# Nanobody substitutions at the interface with a Paenibacillus tail assembly chaperone

The target was the phage tail assembly chaperone protein (TAC) from Paenibacillus.

Target sequence: MEIKLKVEGKDTTFTQGFISGLMFRRTLEIQKKFDGKIDETTLDAMVDYVVDLFDKQFNRDTFYRGVDARVLLPTITNCINEVVNGASDAVGTDPDAPNV

Starting nanobody (VHH), numbered sequentially like the target: EVQLLESGGGLVQPGGSLRLSCAASGRTRSINAMGWFRQAPGKGREFVATIFLVLGITYYGDSVKGRFTISRDNSKNTAYLQMNSLRAEDTAVYYCAAGGPNPPPPDEEEAYAYWGQGTQVTVSS

The predicted pose of the binder on its target:
Amino acid sequence: MEIKLKVEGKDTTFTQGFISGLMFRRTLEIQKKFDGKIDETTLDAMVDYVVDLFDKQFNRDTFYRGVDARVLLPTITNCINEVVNGASDAVGTDPDAPNV
Amino acid sequence: EVQLLESGGGLVQPGGSLRLSCAASGRTRSINAMGWFRQAPGKGREFVATIFLVLGITYYGDSVKGRFTISRDNSKNTAYLQMNSLRAEDTAVYYCAAGGPNPPPPDEEEAYAYWGQGTQVTVSS
Repeated sequence: MEIKLKVEGKDTTFTQGFISGLMFRRTLEIQKKFDGKIDETTLDAMVDYVVDLFDKQFNRDTFYRGVDARVLLPTITNCINEVVNGASDAVGTDPDAPNV
Repeated sequence: EVQLLESGGGLVQPGGSLRLSCAASGRTRSINAMGWFRQAPGKGREFVATIFLVLGITYYGDSVKGRFTISRDNSKNTAYLQMNSLRAEDTAVYYCAAGGPNPPPPDEEEAYAYWGQGTQVTVSS
């Protein structure tokens, strides 16, 4: 998976090819605990999750500075989606697999 | 590729309700958001609502906040738009849209790679 952040004015791409079982478990925990409300504490926790997902290749401050505010939550939810659906594909149990 | 199949449009009186459905098929694991835009005669497309599928976070256009509710059923790869307190100005063709990874802002058409055929909603006395 990839994420693009603006770092010191330059578009920088970070990659992650390995999703640990620990990160998968944390991802499911976020889905279970999320109650639909966003506040500073909840947002910081989600950003820290993304930082850990990318092996701390960037920190919280770099993430907040590097992402457009209009796509802050969409960027985080995209990471969660790739973990959940990527892991399902790896075990070959995706009932929505393309028929083409 | 993802195919979007829309249903639920029609004719309704002011103050009435309709529910639109949009079912995704094909490579559905490549989408992370589903939503609707609408186009009234003589106007450009207007953002209506979007839901991000994994957490259910929603975004609404200002003109529909409080009247429309977007939801999803991930087991059916389907999004729903419940439209209440309908007004004449809600008359439009409603297009389902689905977005992939690395999304632009959710109220921009560029956020969505896949589009439905459109369904007519008419609010008239």

All structures were computer models, and the effects on binding were predicted from them rather than measured.

## Positions across the three binding loops

The first mutant carried p.Leu53Val in CDR2, where the leucine had no consistent contact with the target. Predicted binding was essentially unchanged. The valine made no consistent contact either, so its smaller size probably mattered little, although binder Asn32 lost its contacts with target Asn78 and Asn81, and binder Phe52 left target Thr77.

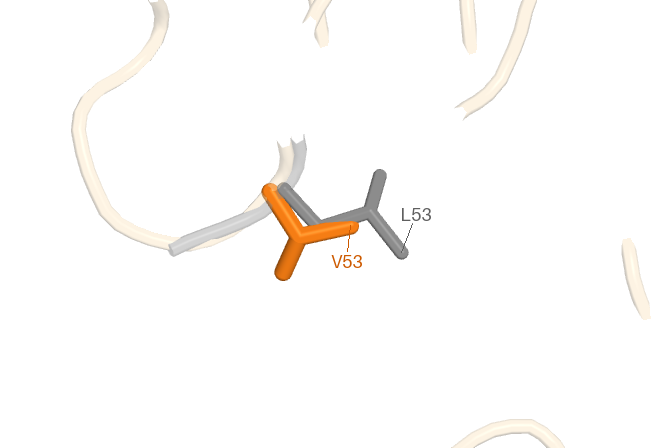
Close-up of p.Leu53Val, with the old side chain in gray and the new one in orange; target residues, blue in the close-ups, are too distant to be drawn here. In every panel, a dashed line is a polar contact in that particular model; only those that persist from model to model count as bonds in the text.

In CDR3, p.Pro106Thr replaced a proline that rested against target Pro74. This was predicted to diminish binding. Threonine still reached Pro74, but the nanobody shifted and the salt bridge from binder Glu108 to target Arg70 disappeared. The proline ring, which restricts the backbone, may have helped hold the loop in register.

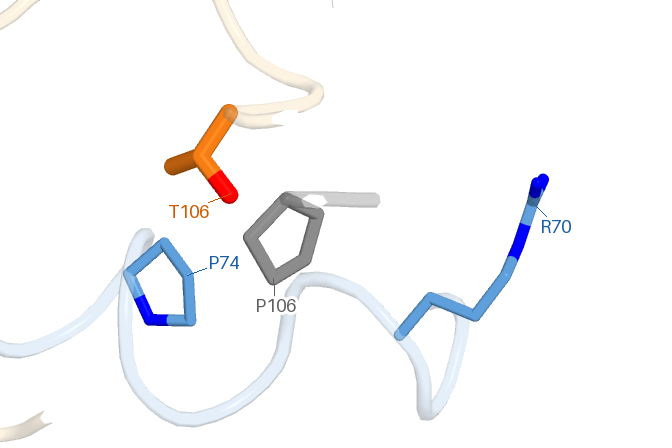
The p.Pro106Thr substitution with target Arg70 and Pro74.

The CDR1 substitution p.Thr28Ile altered a residue with no regular target partner. It left predicted binding about the same. Isoleucine found no partner either, and presumably had nothing against which to bury its extra hydrophobic surface.

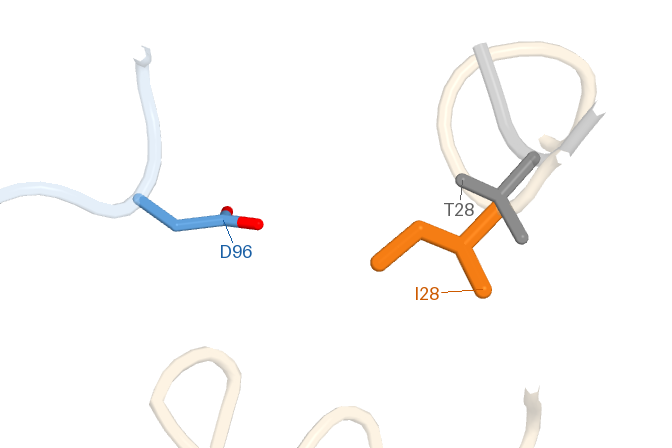
Position 28 in p.Thr28Ile, shown with target Asp96.

With p.Ile57Ala, CDR2 gave up a branched side chain that lay against target Phe34. Predicted binding was much weaker. No reliable bound arrangement emerged, so new contacts could not be assigned, but a lone methyl group was probably too small to cover the aromatic ring.

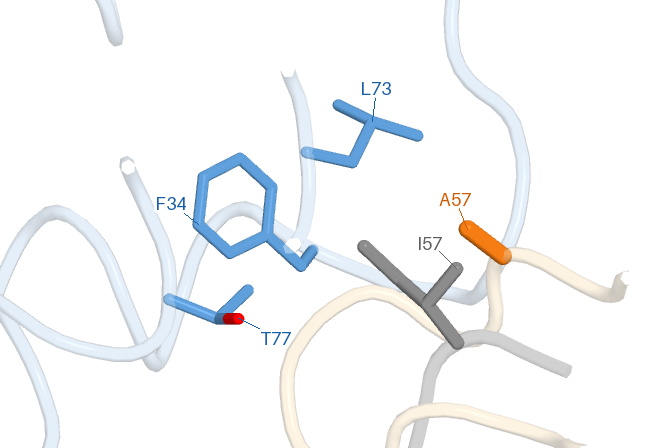
Close-up of p.Ile57Ala with target Phe34, Leu73 and Thr77.

Binder Arg29 in CDR1, which leaned on target Asp89 and formed a salt bridge with it, was shortened by p.Arg29Ser. There was no appreciable change in predicted binding. Serine only grazed target Asn81 and Asn85. The salt bridge thus appeared dispensable, as ion pairs often are when water competes for both charges.

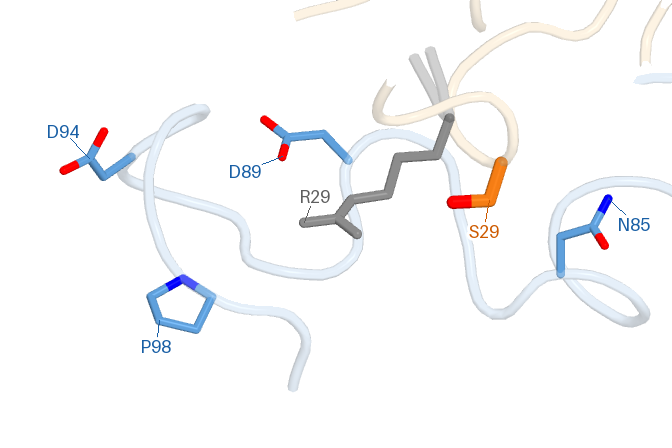
The p.Arg29Ser site with target Asn85, Asp89, Asp94 and Pro98.

Also in CDR1, p.Asn32Leu removed an amide that hydrogen-bonded to target Asn78 and lay against Asn81. Predicted binding stayed level. Leucine packed against target Thr77, Asn78 and Asn81, while binder Leu55 lost touch with Thr77. The new packing may have offset the missing hydrogen bond, and the starting design remained the running best.

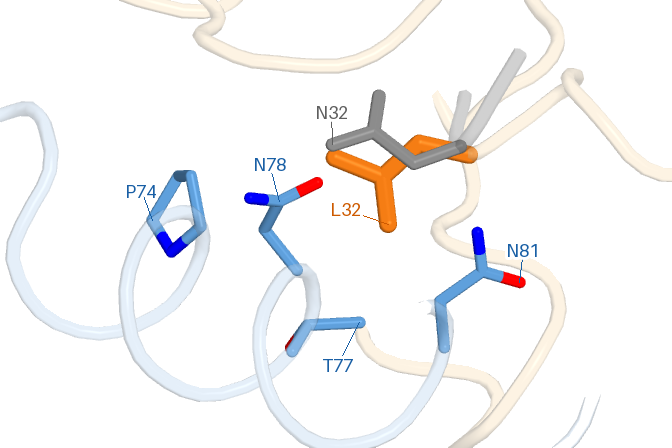
View of p.Asn32Leu alongside target Pro74, Thr77, Asn78 and Asn81.

## The CDR3 prolines and CDR2 position 55

Within the proline run of CDR3, p.Pro104Gly changed a residue that only brushed target Val71. The substitution was predicted to boost binding greatly, and this mutant became the running best.

Glycine itself made just glancing contact with target Val71 and Pro74. Nearby, however, the backbone of binder Pro101 gained a hydrogen bond to target Asn78, and binder Pro103 settled against Thr75, although binder Val54 lost contact with Gln31. Glycine allows backbone angles that proline forbids, so it probably let the neighboring residues fit the target helix more closely.

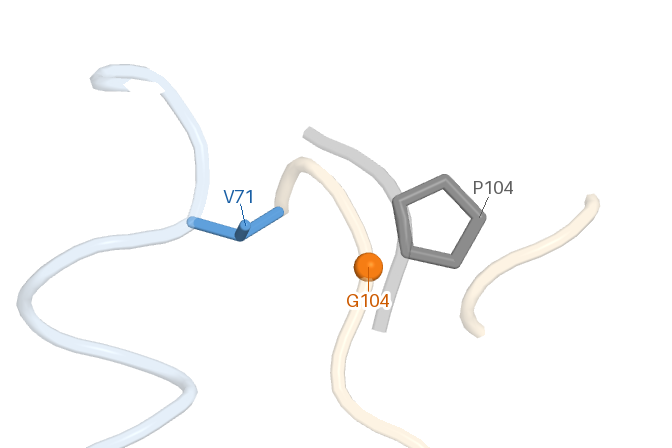
Close-up of p.Pro104Gly next to target Val71.

In the Gly104 background, binder Pro106 lightly touched target Arg70 and Pro74, and p.Pro106Phe put an aromatic ring in its place. Predicted binding was weaker than for the running best. Phenylalanine formed no lasting target contact, which suggested that added bulk could not make up for the proline's effect on loop shape.

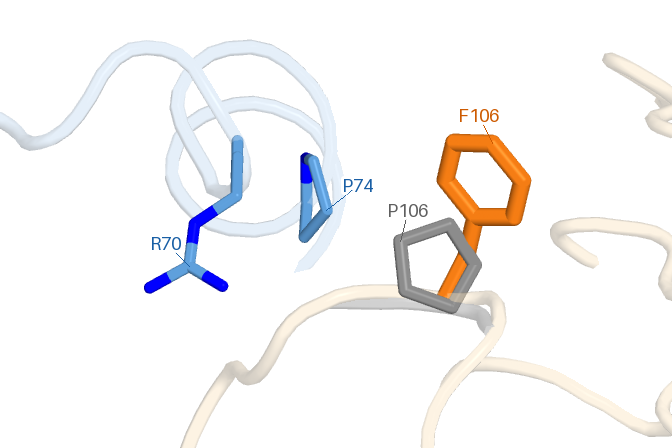
The p.Pro106Phe substitution near target Arg70 and Pro74.

The CDR2 mutant p.Leu55Gly lacked the side chain that had nestled among target Gln31, Phe34, Thr77 and Ile80. Predicted binding fell sharply. The complex could not be modelled with confidence. Leucine had spanned two segments of the target that are distant in sequence, and removing it probably left a largely hydrophobic pocket unfilled.

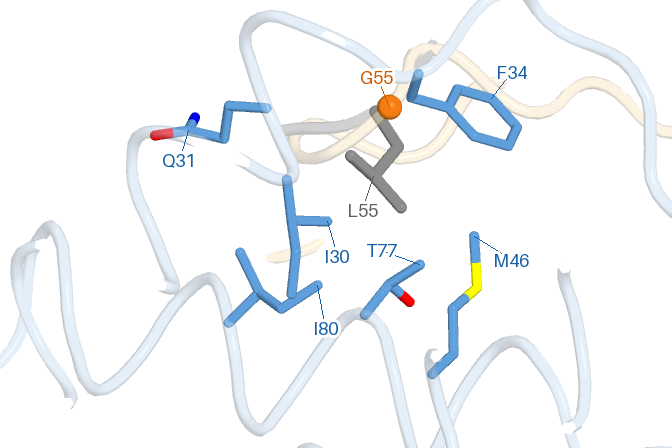
The p.Leu55Gly mutant laid onto the earlier design's pose, with target Ile30, Gln31, Phe34, Met46, Thr77 and Ile80.

A negative charge entered CDR3 with p.Pro103Glu, at a proline seated on target Pro74 and Thr75. This mutant had weaker predicted binding. Glutamate did not engage the target consistently, and the hydrogen bond from the binder Pro101 backbone to target Asn78 was lost, although binder Leu55 gained contact with Met46. A flexible, charged side chain seemed a poor replacement for a compact ring on this uncharged patch.

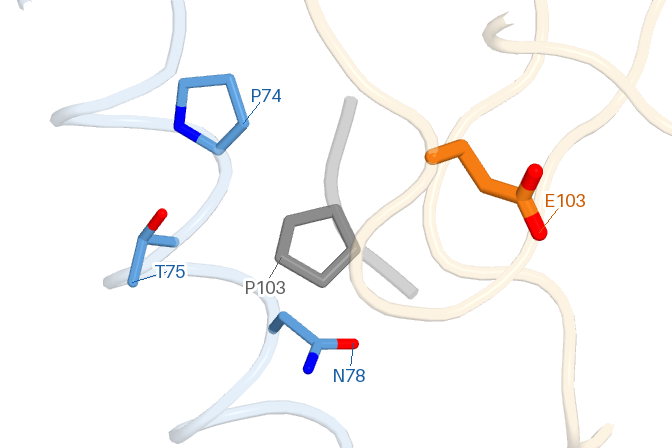
Position 103 in p.Pro103Glu, with target Pro74, Thr75 and Asn78.

The substitution p.Pro106Asn placed a small amide where proline skimmed target Arg70 and Pro74. It was predicted to diminish binding. Asparagine had no stable partner, while binder Leu55 again reached target Met46. Since threonine, phenylalanine and asparagine all fell short, the value of Pro106 probably lay more in its backbone geometry than in its modest contacts.

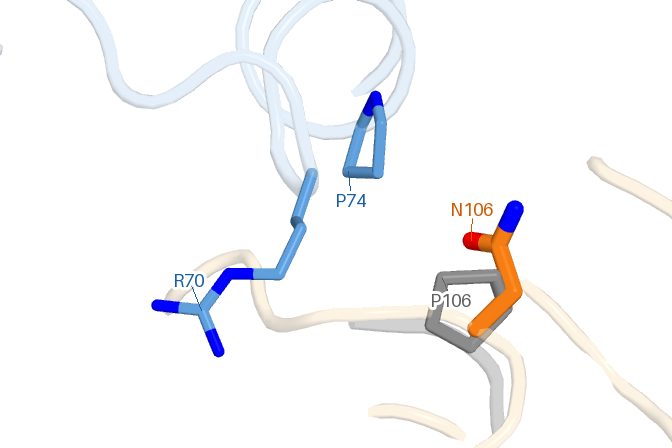
View of p.Pro106Asn with target Arg70 and Pro74.

The adjacent proline, which packed against target Arg70 and Val71, was exchanged in p.Pro105Thr. Predicted binding weakened. Threonine kept Arg70 but not Val71, and contacts gained elsewhere (binder Arg29 with target Asn85, Val54 with Gln31, and Pro106 with Pro74) did not compensate. The ring likely supplied both loop stiffness and a nonpolar surface for the valine.

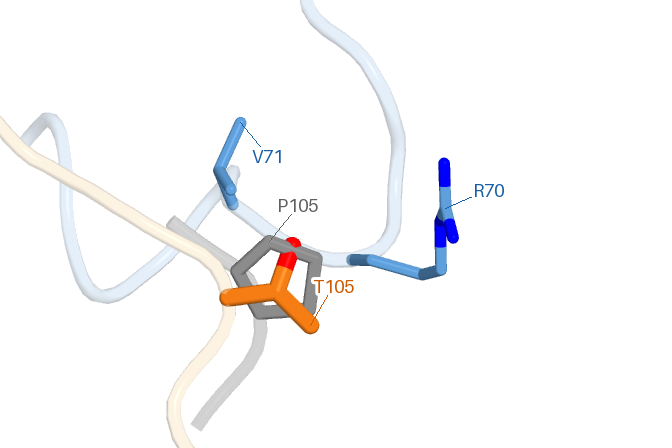
The p.Pro105Thr site with target Arg70 and Val71.

## The Phe34 patch and the helix around Asn78

In CDR2, p.Ile57Thr introduced a smaller, hydroxyl-bearing residue in place of the isoleucine on target Phe34. The substitution was predicted to diminish binding markedly. Threonine still touched Phe34, so the contacts alone did not explain the drop. Taken with the alanine mutant, it suggested that this position needed the full nonpolar bulk of isoleucine.

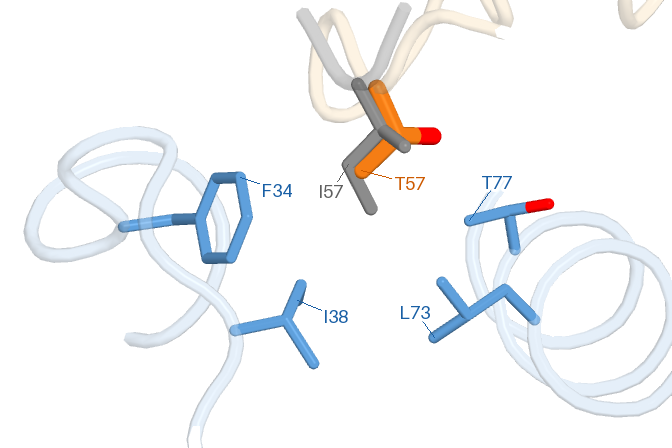
Close-up of p.Ile57Thr with target Phe34, Ile38, Leu73 and Thr77.

The mutant p.Asn32Lys put a long, positive side chain where asparagine hydrogen-bonded to target Asn78 and met Asn81. Predicted binding was far weaker. Lysine kept both interactions, packed against Asn78 and added a salt bridge to target Glu82, and binder Val54 regained Gln31. However, binder Phe52 lost Thr77, and the Pro101 backbone lost its hydrogen bond to Asn78. Accommodating the lysine may have disturbed these neighbors at a cost that the ion pair could not repay.

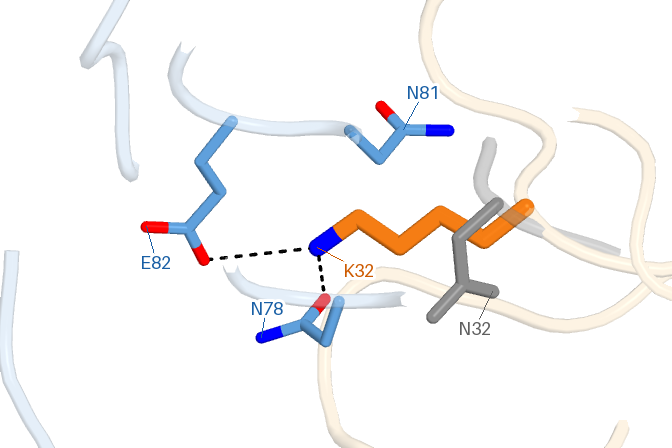
The p.Asn32Lys substitution with target Asn78, Asn81 and Glu82.

With p.Leu55Phe, a larger residue took the leucine's place among target Gln31, Phe34, Thr77 and Ile80. A large loss of binding was predicted. Phenylalanine retained those partners and also reached Ile30 and Met46. Elsewhere, the binder Arg29 backbone gained a hydrogen bond to target Asn85, while binder Phe52 came away from Thr77. The rigid ring may have overfilled the pocket. Together with the glycine mutant, this pointed to a site suited to leucine's size and shape.

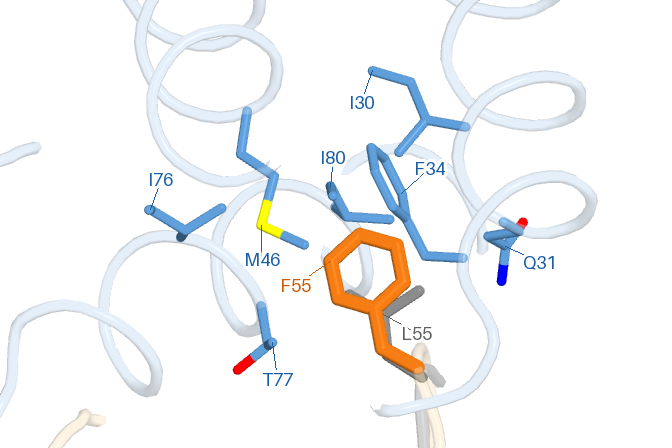
View of p.Leu55Phe among target Ile30, Gln31, Phe34, Met46, Ile76, Thr77 and Ile80.

In CDR3, p.Pro103Leu exchanged the ring lying on target Pro74 and Thr75 for an aliphatic chain. Predicted binding declined. Leucine made only marginal contact with target Val71, Pro74 and Asn78, though binder Val54 recovered Gln31. Because neither glutamate nor leucine matched proline, shape and backbone restraint probably mattered more here than hydrophobicity alone.

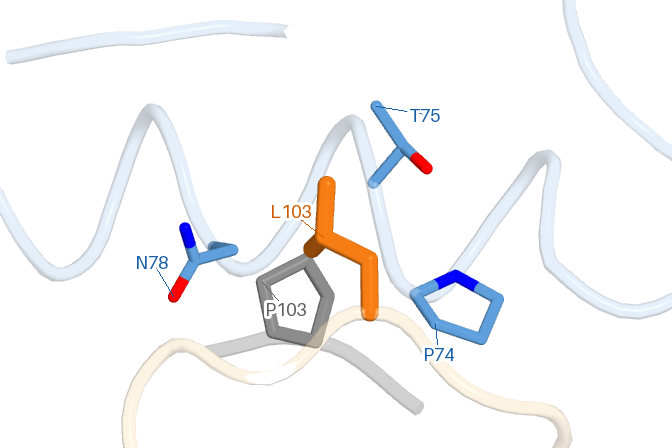
Close-up of p.Pro103Leu with target Pro74, Thr75 and Asn78.

## Positions facing target Pro74 to Asn81

At CDR2 position 52, p.Phe52Leu replaced an aromatic ring that rested on target Pro74 and Thr77. Predicted binding was stronger, and the mutant, which also carried Gly104, became the running best.

Leucine kept both partners and added target Leu73. In CDR1, binder Arg29 gained a backbone hydrogen bond to target Asn81 and packed against Asn85 and Pro95. The smaller, more adaptable side chain may have fitted the helix surface better and allowed the nanobody to sit closer.

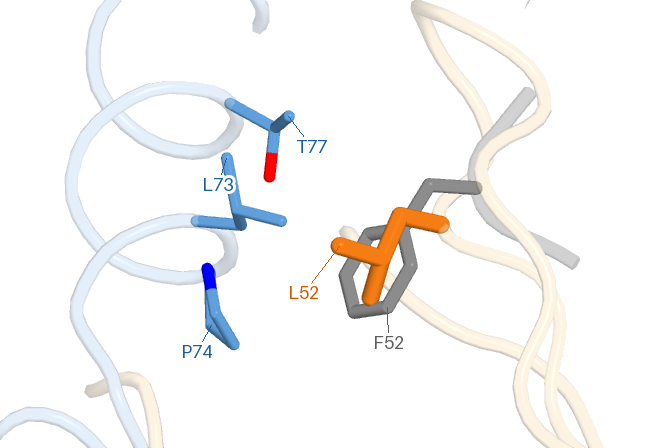
The p.Phe52Leu substitution with target Leu73, Pro74 and Thr77.

In this background binder Asn32 only skimmed target Pro74, Asn78 and Asn81, and p.Asn32Gln lengthened it by a methylene group. Predicted binding hardly moved, so the asparagine was kept. Glutamine lay against Asn81. The position appeared to accept neutral residues of moderate size, whether polar or not, in contrast to the charged lysine.

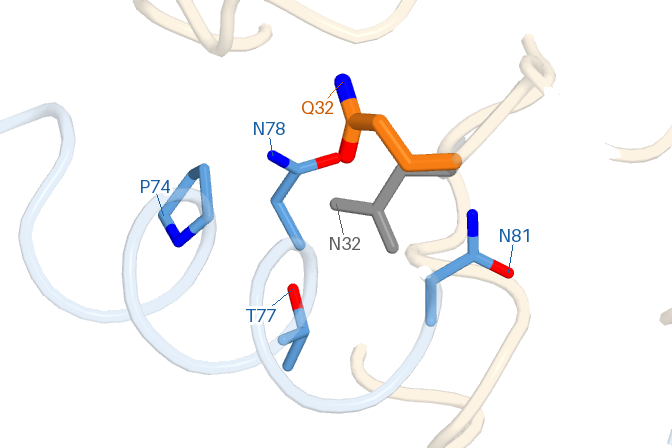
Position 32 in p.Asn32Gln, with target Pro74, Thr77, Asn78 and Asn81.

The CDR3 substitution p.Pro101Ser altered the residue whose backbone hydrogen-bonded to target Asn78. Predicted binding was comparable to that of the running best, which was retained. Serine made the same bond, probably because a main-chain interaction depended little on the side chain attached.

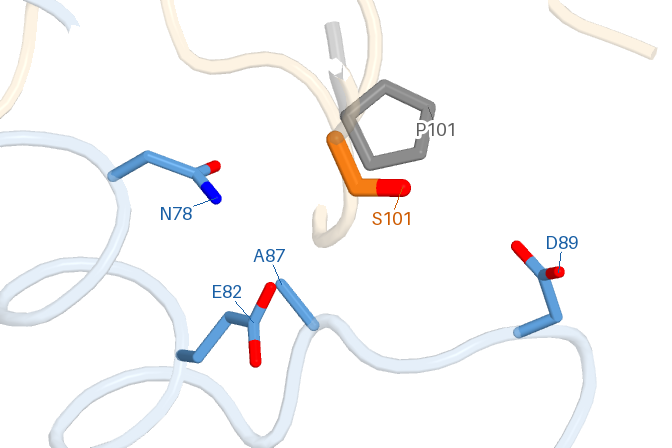
View of p.Pro101Ser with target Asn78, Glu82, Ala87 and Asp89.

## The interface as a whole

The best design overall was p.Phe52Leu/p.Pro104Gly. Its predicted binding was much stronger than that of the starting nanobody, and its interface was modelled with confidence.

Final sequence: EVQLLESGGGLVQPGGSLRLSCAASGRTRSINAMGWFRQAPGKGREFVATILLVLGITYYGDSVKGRFTISRDNSKNTAYLQMNSLRAEDTAVYYCAAGGPNPGPPDEEEAYAYWGQGTQVTVSS

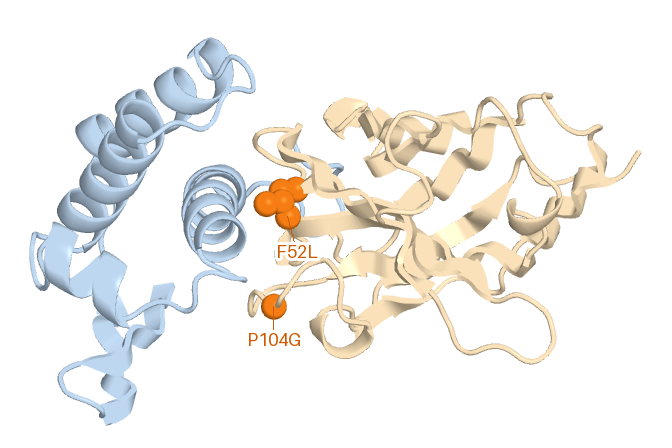
The whole final complex, with the target in pale blue, the binder in pale orange and the side chains that differ from the start as orange spheres.

The predictions favored well-fitted aliphatic side chains in CDR2. Binder Leu52 covered target Leu73, Pro74 and Thr77, Leu55 sat among Gln31, Phe34, Thr77 and Ile80, and Ile57 met Phe34 and Leu73. Val54, which was not varied, added packing on Thr77, Ile80 and Asn81. Leucine was preferred to phenylalanine at both 52 and 55.

In CDR3, the models favored a flexible glycine at 104 among prolines at 103, 105 and 106, which together lay on target Arg70, Val71, Pro74 and Thr75. This arrangement came with a backbone hydrogen bond from position 101, as proline or serine, to target Asn78, and it preserved the salt bridge from binder Glu108 to Arg70. Binder positions 28, 29 and 53 tolerated the substitutions tried in the starting design, and position 32 accepted neutral alternatives.

The predictions argued against emptying or overfilling the site at 55, placing a small or polar residue at 57, replacing the prolines at 103, 105 or 106, and introducing lysine at 32. On this target, they favored close nonpolar fit and a suitable loop shape over extra bulk or additional salt bridges.